# Mutating a minibinder against a STAS domain-containing protein

The target is a STAS domain-containing protein from Marinagarivorans.

Target sequence: MKLESTLTNGTRHITLVGDFDAEGALTARDKIESFCADNEAQIVNIDMTHVPFLDSSGIGALVYLFKRLKASNCKMELSGVAGQPAELMKLLRVNQAITINWGDDNLQGLAV

Starting minibinder: PSEELIDALLELVEAAEERLAAAGGGAAARRRRFSREEQRRQFRPWMRRLSDDDIREFIRILQ

The two are predicted to dock like this:
Amino acid sequence: MKLESTLTNGTRHITLVGDFDAEGALTARDKIESFCADNEAQIVNIDMTHVPFLDSSGIGALVYLFKRLKASNCKMELSGVAGQPAELMKLLRVNQAITINWGDDNLQGLAV
Amino acid sequence: PSEELIDALLELVEAAEERLAAAGGGAAARRRRFSREEQRRQFRPWMRRLSDDDIREFIRILQ
């Protein structure tokens, strides 16, 4: 899992690349909390366009981060969610708790 | 939060993952690198940092 962060107009854009599994979730949680430690953003957008796989570890990380950011008065939202991650999140109705901007399925499978 | 609440949320998430793997076929199976036990080892400590109310909220939503 690789992460990049940029801050633009009060929105922190975090791009995730790789699997959001047990290893990736640990990395994502630690880095996202570090990026958001200064409380400079009102919105944290997590771009999952390049995340081809999500499991229960990834869901746990997202739930945790959502509540942590909400406690800091930051809105967490997801973007680019497609493929298997989108199917899992729809089954769980995650979009009823966390704002999700669904991605384009023609980008799926970019990482192997 | 109680361990029972954490386990209830974990079971909801695991059930959805299993339903998707059964319906999605080989794609999800080809990506799985970690055992259920390894996934739970990560999930539980994160949930322990949340309140009872936070976990109940997600149990209600994630049905």

All structures and binding outcomes here are computed predictions, and none has been measured.

## E to P at position 17, R to M at position 33

Against the starting design, our first baseline, this pair of mutations is predicted to bind far worse. Binder E17 sat near the like-charged target D55, and binder R33 formed salt bridges with target D21 and E23. The variant cannot be placed reliably on the target. Proline may disrupt helix 1, though the mutations are not tested separately.

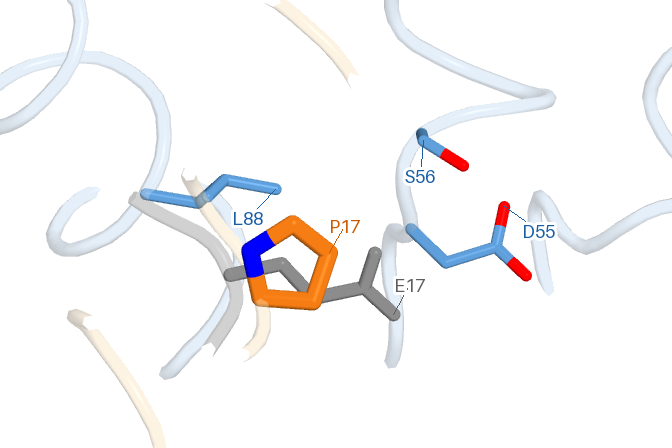
E to P at position 17, with the old side chain gray, the new one orange and target D55, S56 and L88 blue. Each close-up shows one of several predicted models, with close polar atoms joined by dashes; the discussion ignores those that don't recur across predictions.

## Q to E at position 42

With this mutation, modelled binding holds steady. In helix 3, glutamate keeps glutamine's contact with target A22 and also reaches L26. The similar shape seems tolerated, but the baseline stays.

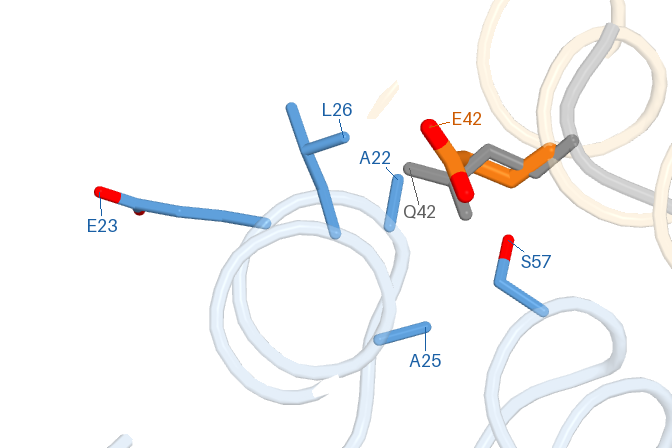
Q to E at position 42, near target A22 and L26.

## R to G at position 49

This variant is predicted to bind more strongly and becomes the baseline. The arginine in helix 3 lay against target Y64 but also near the positive target R29. Glycine only grazes Y64, so relief from repulsion plausibly outweighs the lost packing.

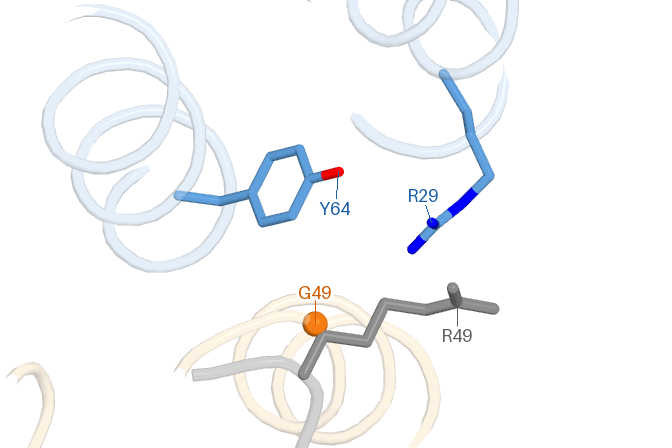
R to G at position 49, near target R29 and Y64.

## L to W at position 9, W to Y at position 46

Swapping in both residues is expected to leave a far weaker binder, and neither is kept. Position 9 in helix 1, previously without steady contact, now reaches target I59 and V63. In helix 3, tyrosine retains target R29, G60, A61 and Y64 but loses I32. Crowding at 9, the smaller ring at 46, or both could be responsible.

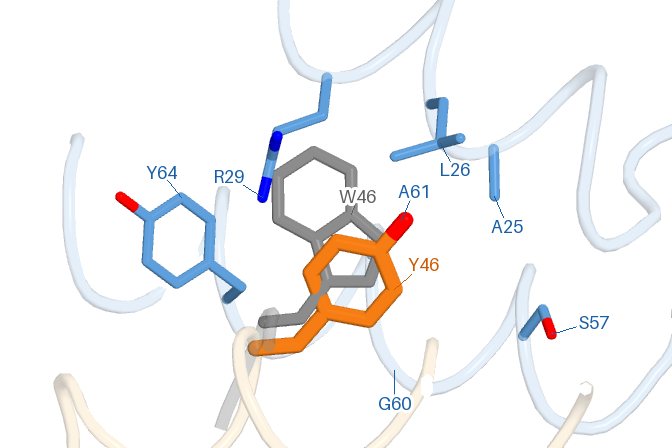
W to Y at position 46, near target R29, G60, A61 and Y64.

## L to I at position 12, R to K at position 33

Against the baseline, this pair is computed to be about equivalent and is not adopted. Either residue at 12 only brushes target L92. In the binder's loop, lysine keeps the salt bridge to target D21 but loses those to D19 and E23, suggesting that the full network is dispensable.

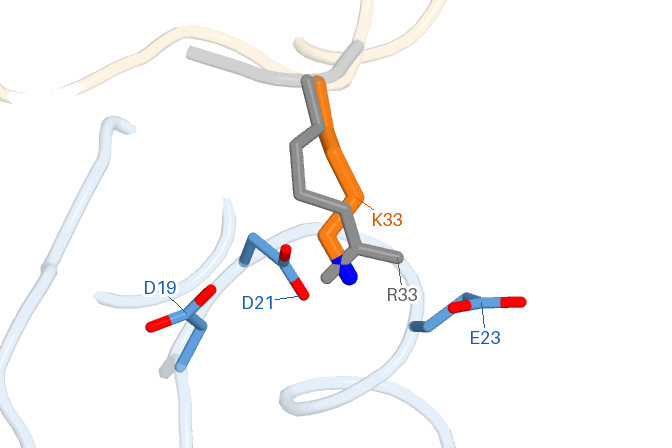
R to K at position 33, near target D19, D21 and E23.

## Q to L at position 42

With leucine here, modelled binding drops, so glutamine stays. Leucine adds target A25 and S57 to the existing contacts with A22 and L26. Meanwhile, binder R31 loses target P52, and binder Q39 loses its packing against target D55. Extra local packing may come at the expense of the fit nearby.

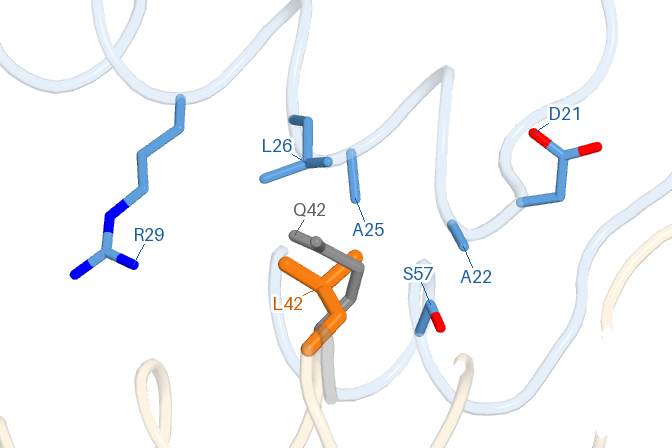
Q to L at position 42, near target A22, A25, L26 and S57.

## F to R at position 43

This variant is predicted to bind far more weakly and is discarded. The phenylalanine in helix 3 rested on target S56 and G60, whereas arginine yields no dependable bound arrangement. Such small target residues probably offer a surface better suited to a flat, nonpolar ring than to a charge.

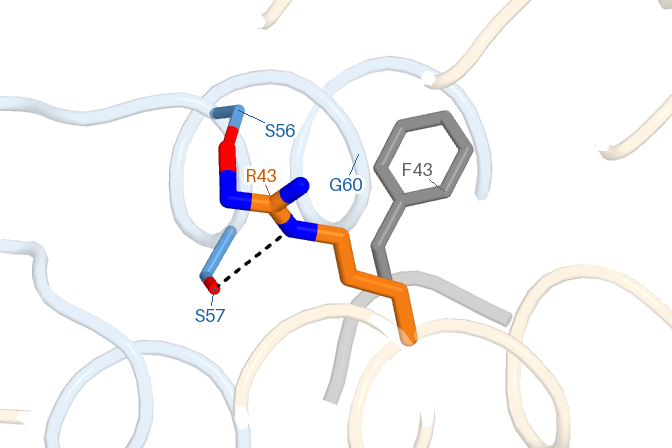
F to R at position 43, near target S56, S57 and G60.

## W to R at position 46

Swapping in arginine is expected to leave a much weaker binder, so tryptophan remains. Its ring spanned target R29, I32, G60, A61 and Y64. Arginine instead lies against target A25 and L26 and hydrogen-bonds to the backbone of A22, apparently a poor exchange for broad aromatic packing.

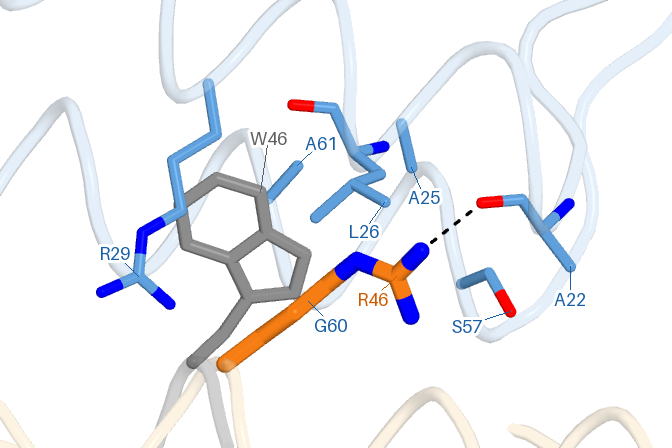
W to R at position 46, near target A22, A25, L26 and R29.

## A to G at position 16, R to Y at position 33

Predicted binding is about level with the baseline, which stands. In helix 1, glycine only skims target L91 and L92, where alanine packed. Tyrosine gives up the salt bridges to target D19, D21 and E23 and finds no lasting contact. Neither original side chain appears essential, although paired effects could offset each other.

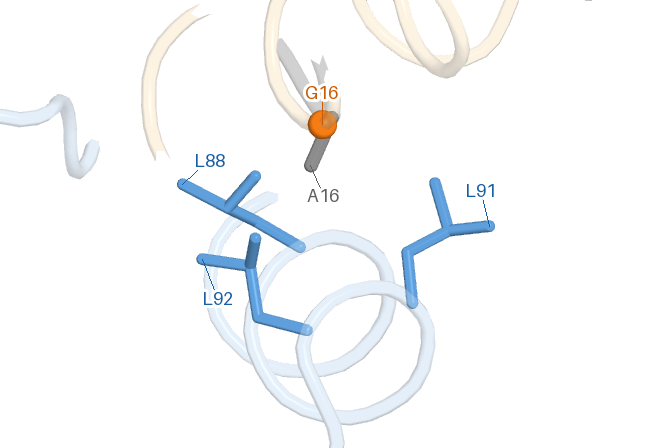
A to G at position 16, near target L88, L91 and L92.

## F to I at position 34

Modelled binding falls with this mutation, and it is dropped. The loop phenylalanine covered target D21, A22 and E23, while isoleucine hardly reaches A22. Binder Q39 also loses its backbone hydrogen bond to target S57, so the ring may help seat the neighbouring segment.

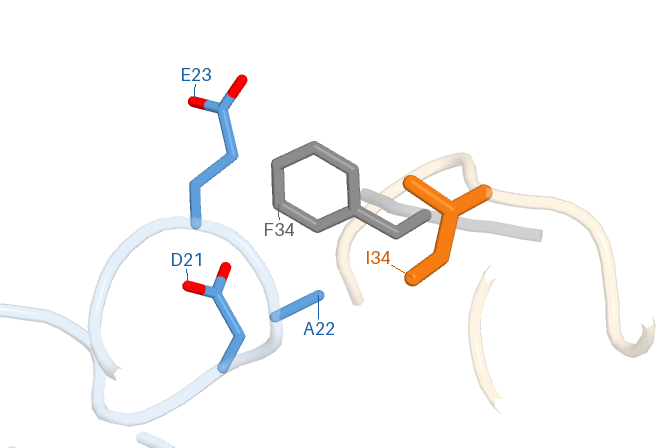
F to I at position 34, near target D21, A22 and E23.

## P to I at position 45, F to N at position 58

This variant is predicted to bind more weakly and is set aside. Position 45 remains at the fringe of target R29. In helix 4, asparagine trades packing against target V63, F66, K67 and A97 for a hydrogen bond to K67, and binder D54 loses its salt bridge to that lysine. Lost nonpolar contact is a plausible cause, but neither mutation is isolated.

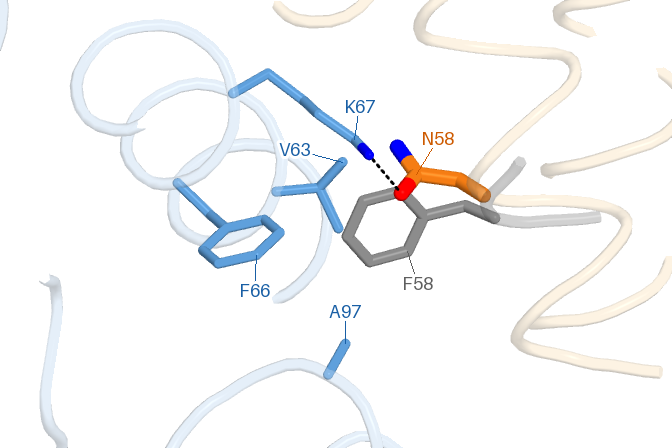
F to N at position 58, near target V63, F66, K67 and A97.

## F to M at position 58

Swapping in methionine is expected to give a stronger binder, and this becomes the baseline. It keeps target V63, F66 and K67 while releasing A97. Elsewhere, binder L20 gains target L91 and binder I61 gains target Q96. A flexible nonpolar chain may let the helices settle more comfortably than a rigid ring does.

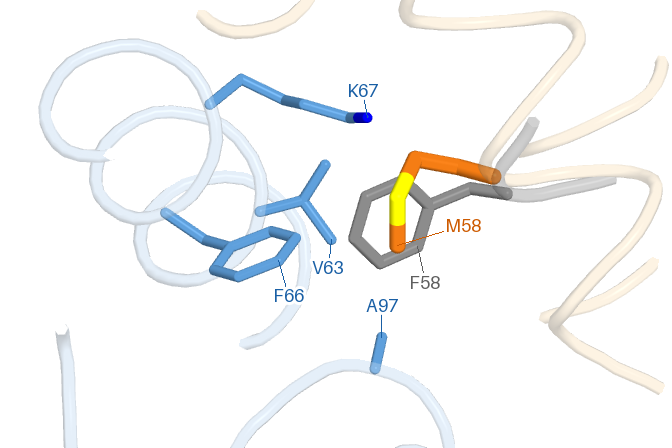
F to M at position 58, near target V63, F66, K67 and A97.

## E to A at position 38

Relative to the baseline, computed binding is worse, so glutamate stays. This helix 3 position has only glancing contact, with target A22 before and with A22 and S57 after. Binder W46 loses target I32, but the local contacts do not explain the result.

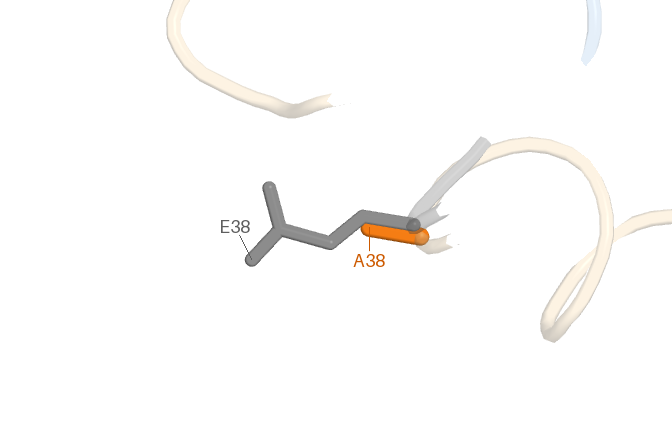
E to A at position 38, with no target residue close enough to draw.

## M to N at position 47

With asparagine, modelled binding drops sharply, and the mutation is rejected. The methionine in helix 3 lay against target G60 and V63, and the variant has no convincing placement. A short polar amide probably cannot cover this nonpolar patch.

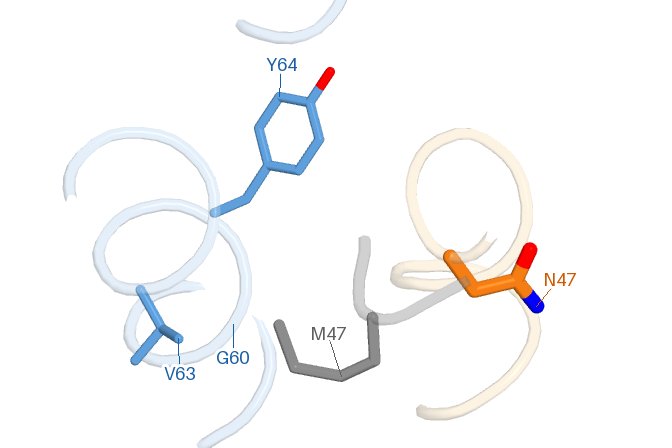
M to N at position 47, with the variant laid onto the earlier pose near target G60, V63 and Y64.

## L to K at position 62

This variant is predicted to bind far more weakly and is not kept. The leucine near the binder's end nestled against target L92 and V94. Lysine instead sits near the positive target R93, and the binder shifts on the target. Lost hydrophobic packing and new repulsion probably both contribute.

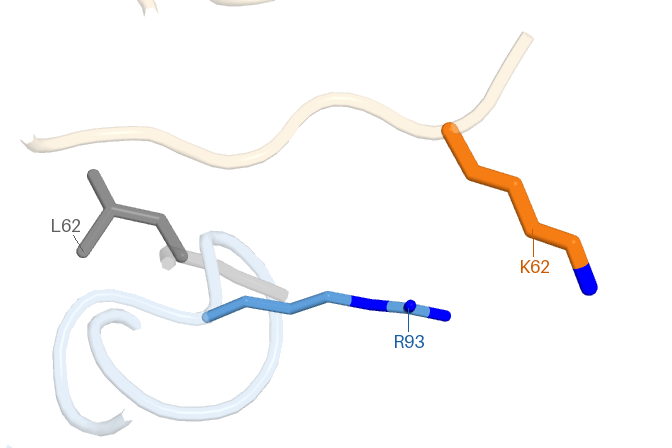
L to K at position 62, with the old binder laid onto the new pose near target R93.

## E to Q at position 17, Q to E at position 42

Swapping in this pair is expected to strengthen binding, and both mutations join the baseline. Binder Q17 removes the negative charge beside target D55, keeps its packing and its hydrogen bond to the backbone of target S56, and adds one to that serine's side chain. Binder E42 extends from target A22 to A25, L26 and S57 and forms a salt bridge with R29.

On the starting design, E42 alone lacked that bridge and made little difference. The gain could therefore come from Q17, from E42 in its new setting, or from both.

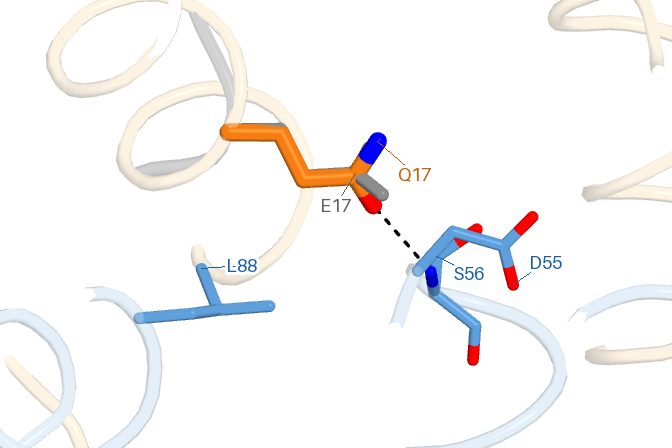
E to Q at position 17, near target D55, S56 and L88.

## L to F at position 9

Compared with the baseline, predicted binding is far worse, so leucine stays. Leucine had no consistent target contact, whereas phenylalanine reaches target G60. Binder L20 loses target Q84, and binder Q39 loses its backbone hydrogen bond to target S57. A bulky ring here may disturb the binder's seating, which would also fit the earlier variant containing W9.

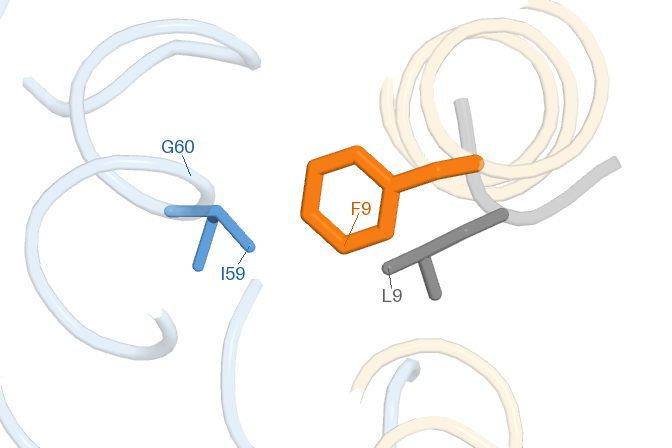
L to F at position 9, near target I59 and G60.

## P to S at position 45

With serine, modelled binding is about unchanged, and the baseline stands. Proline in helix 3 scarcely met target R29, while serine hydrogen-bonds to it. A bond at the interface's edge may add little because water competes for both partners.

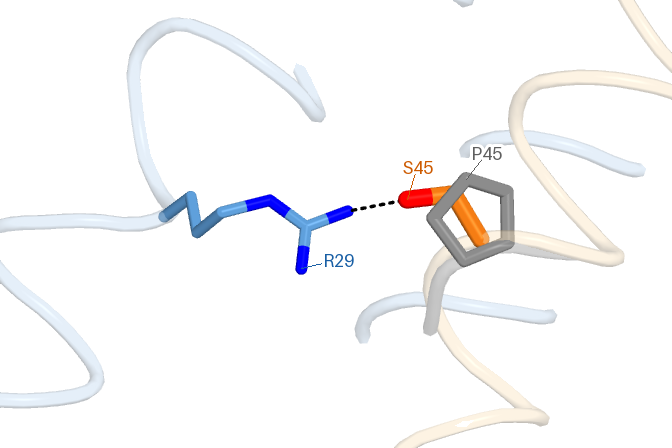
P to S at position 45, near target R29.

## The resulting design and what the target wants

The best design carries E to Q at position 17, Q to E at position 42, R to G at position 49 and F to M at position 58. It is predicted to bind far better than the start, with a confidently modelled interface.

Final sequence: PSEELIDALLELVEAAQERLAAAGGGAAARRRRFSREEQRREFRPWMRGLSDDDIREMIRILQ

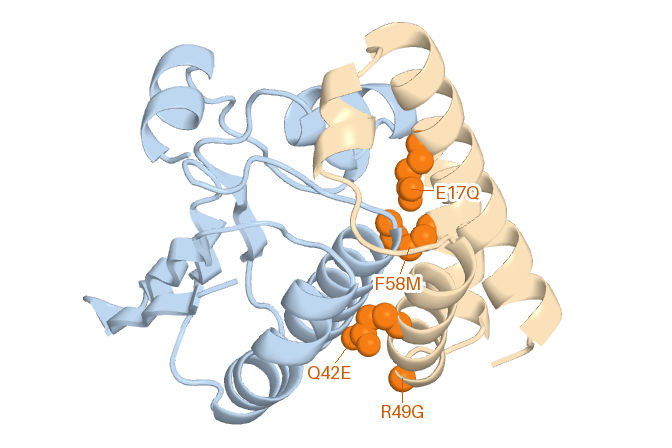
The whole final complex, with the target pale blue, the binder pale orange and side chains that differ from the start as orange spheres.

The predictions favor a nonpolar centre, with aromatic F43 and W46 and flexible M47 of the binder covering the target helix around G60, V63 and Y64. Around it, they favor a ring at binder position 34, methionine at 58, and leucine at 62 against target L92 and V94. Binder V13, L20, R31 and Q39 also contact the target, but their preferences are untested.

Among the polar contacts, the predictions favor neutral Q17 beside target D55, paired with acidic E42 beside target R29, and glycine over arginine at 49. They also favor keeping binder E38, for unclear reasons, while positions 33 and 45 tolerate some change.

They disfavor bulky rings at binder position 9, leucine at 42, charged or short polar replacements in the nonpolar centre, positive charge near target R29 or R93, and possibly proline within helix 1. An added contact is not enough on its own, since it may cost the binder its fit elsewhere.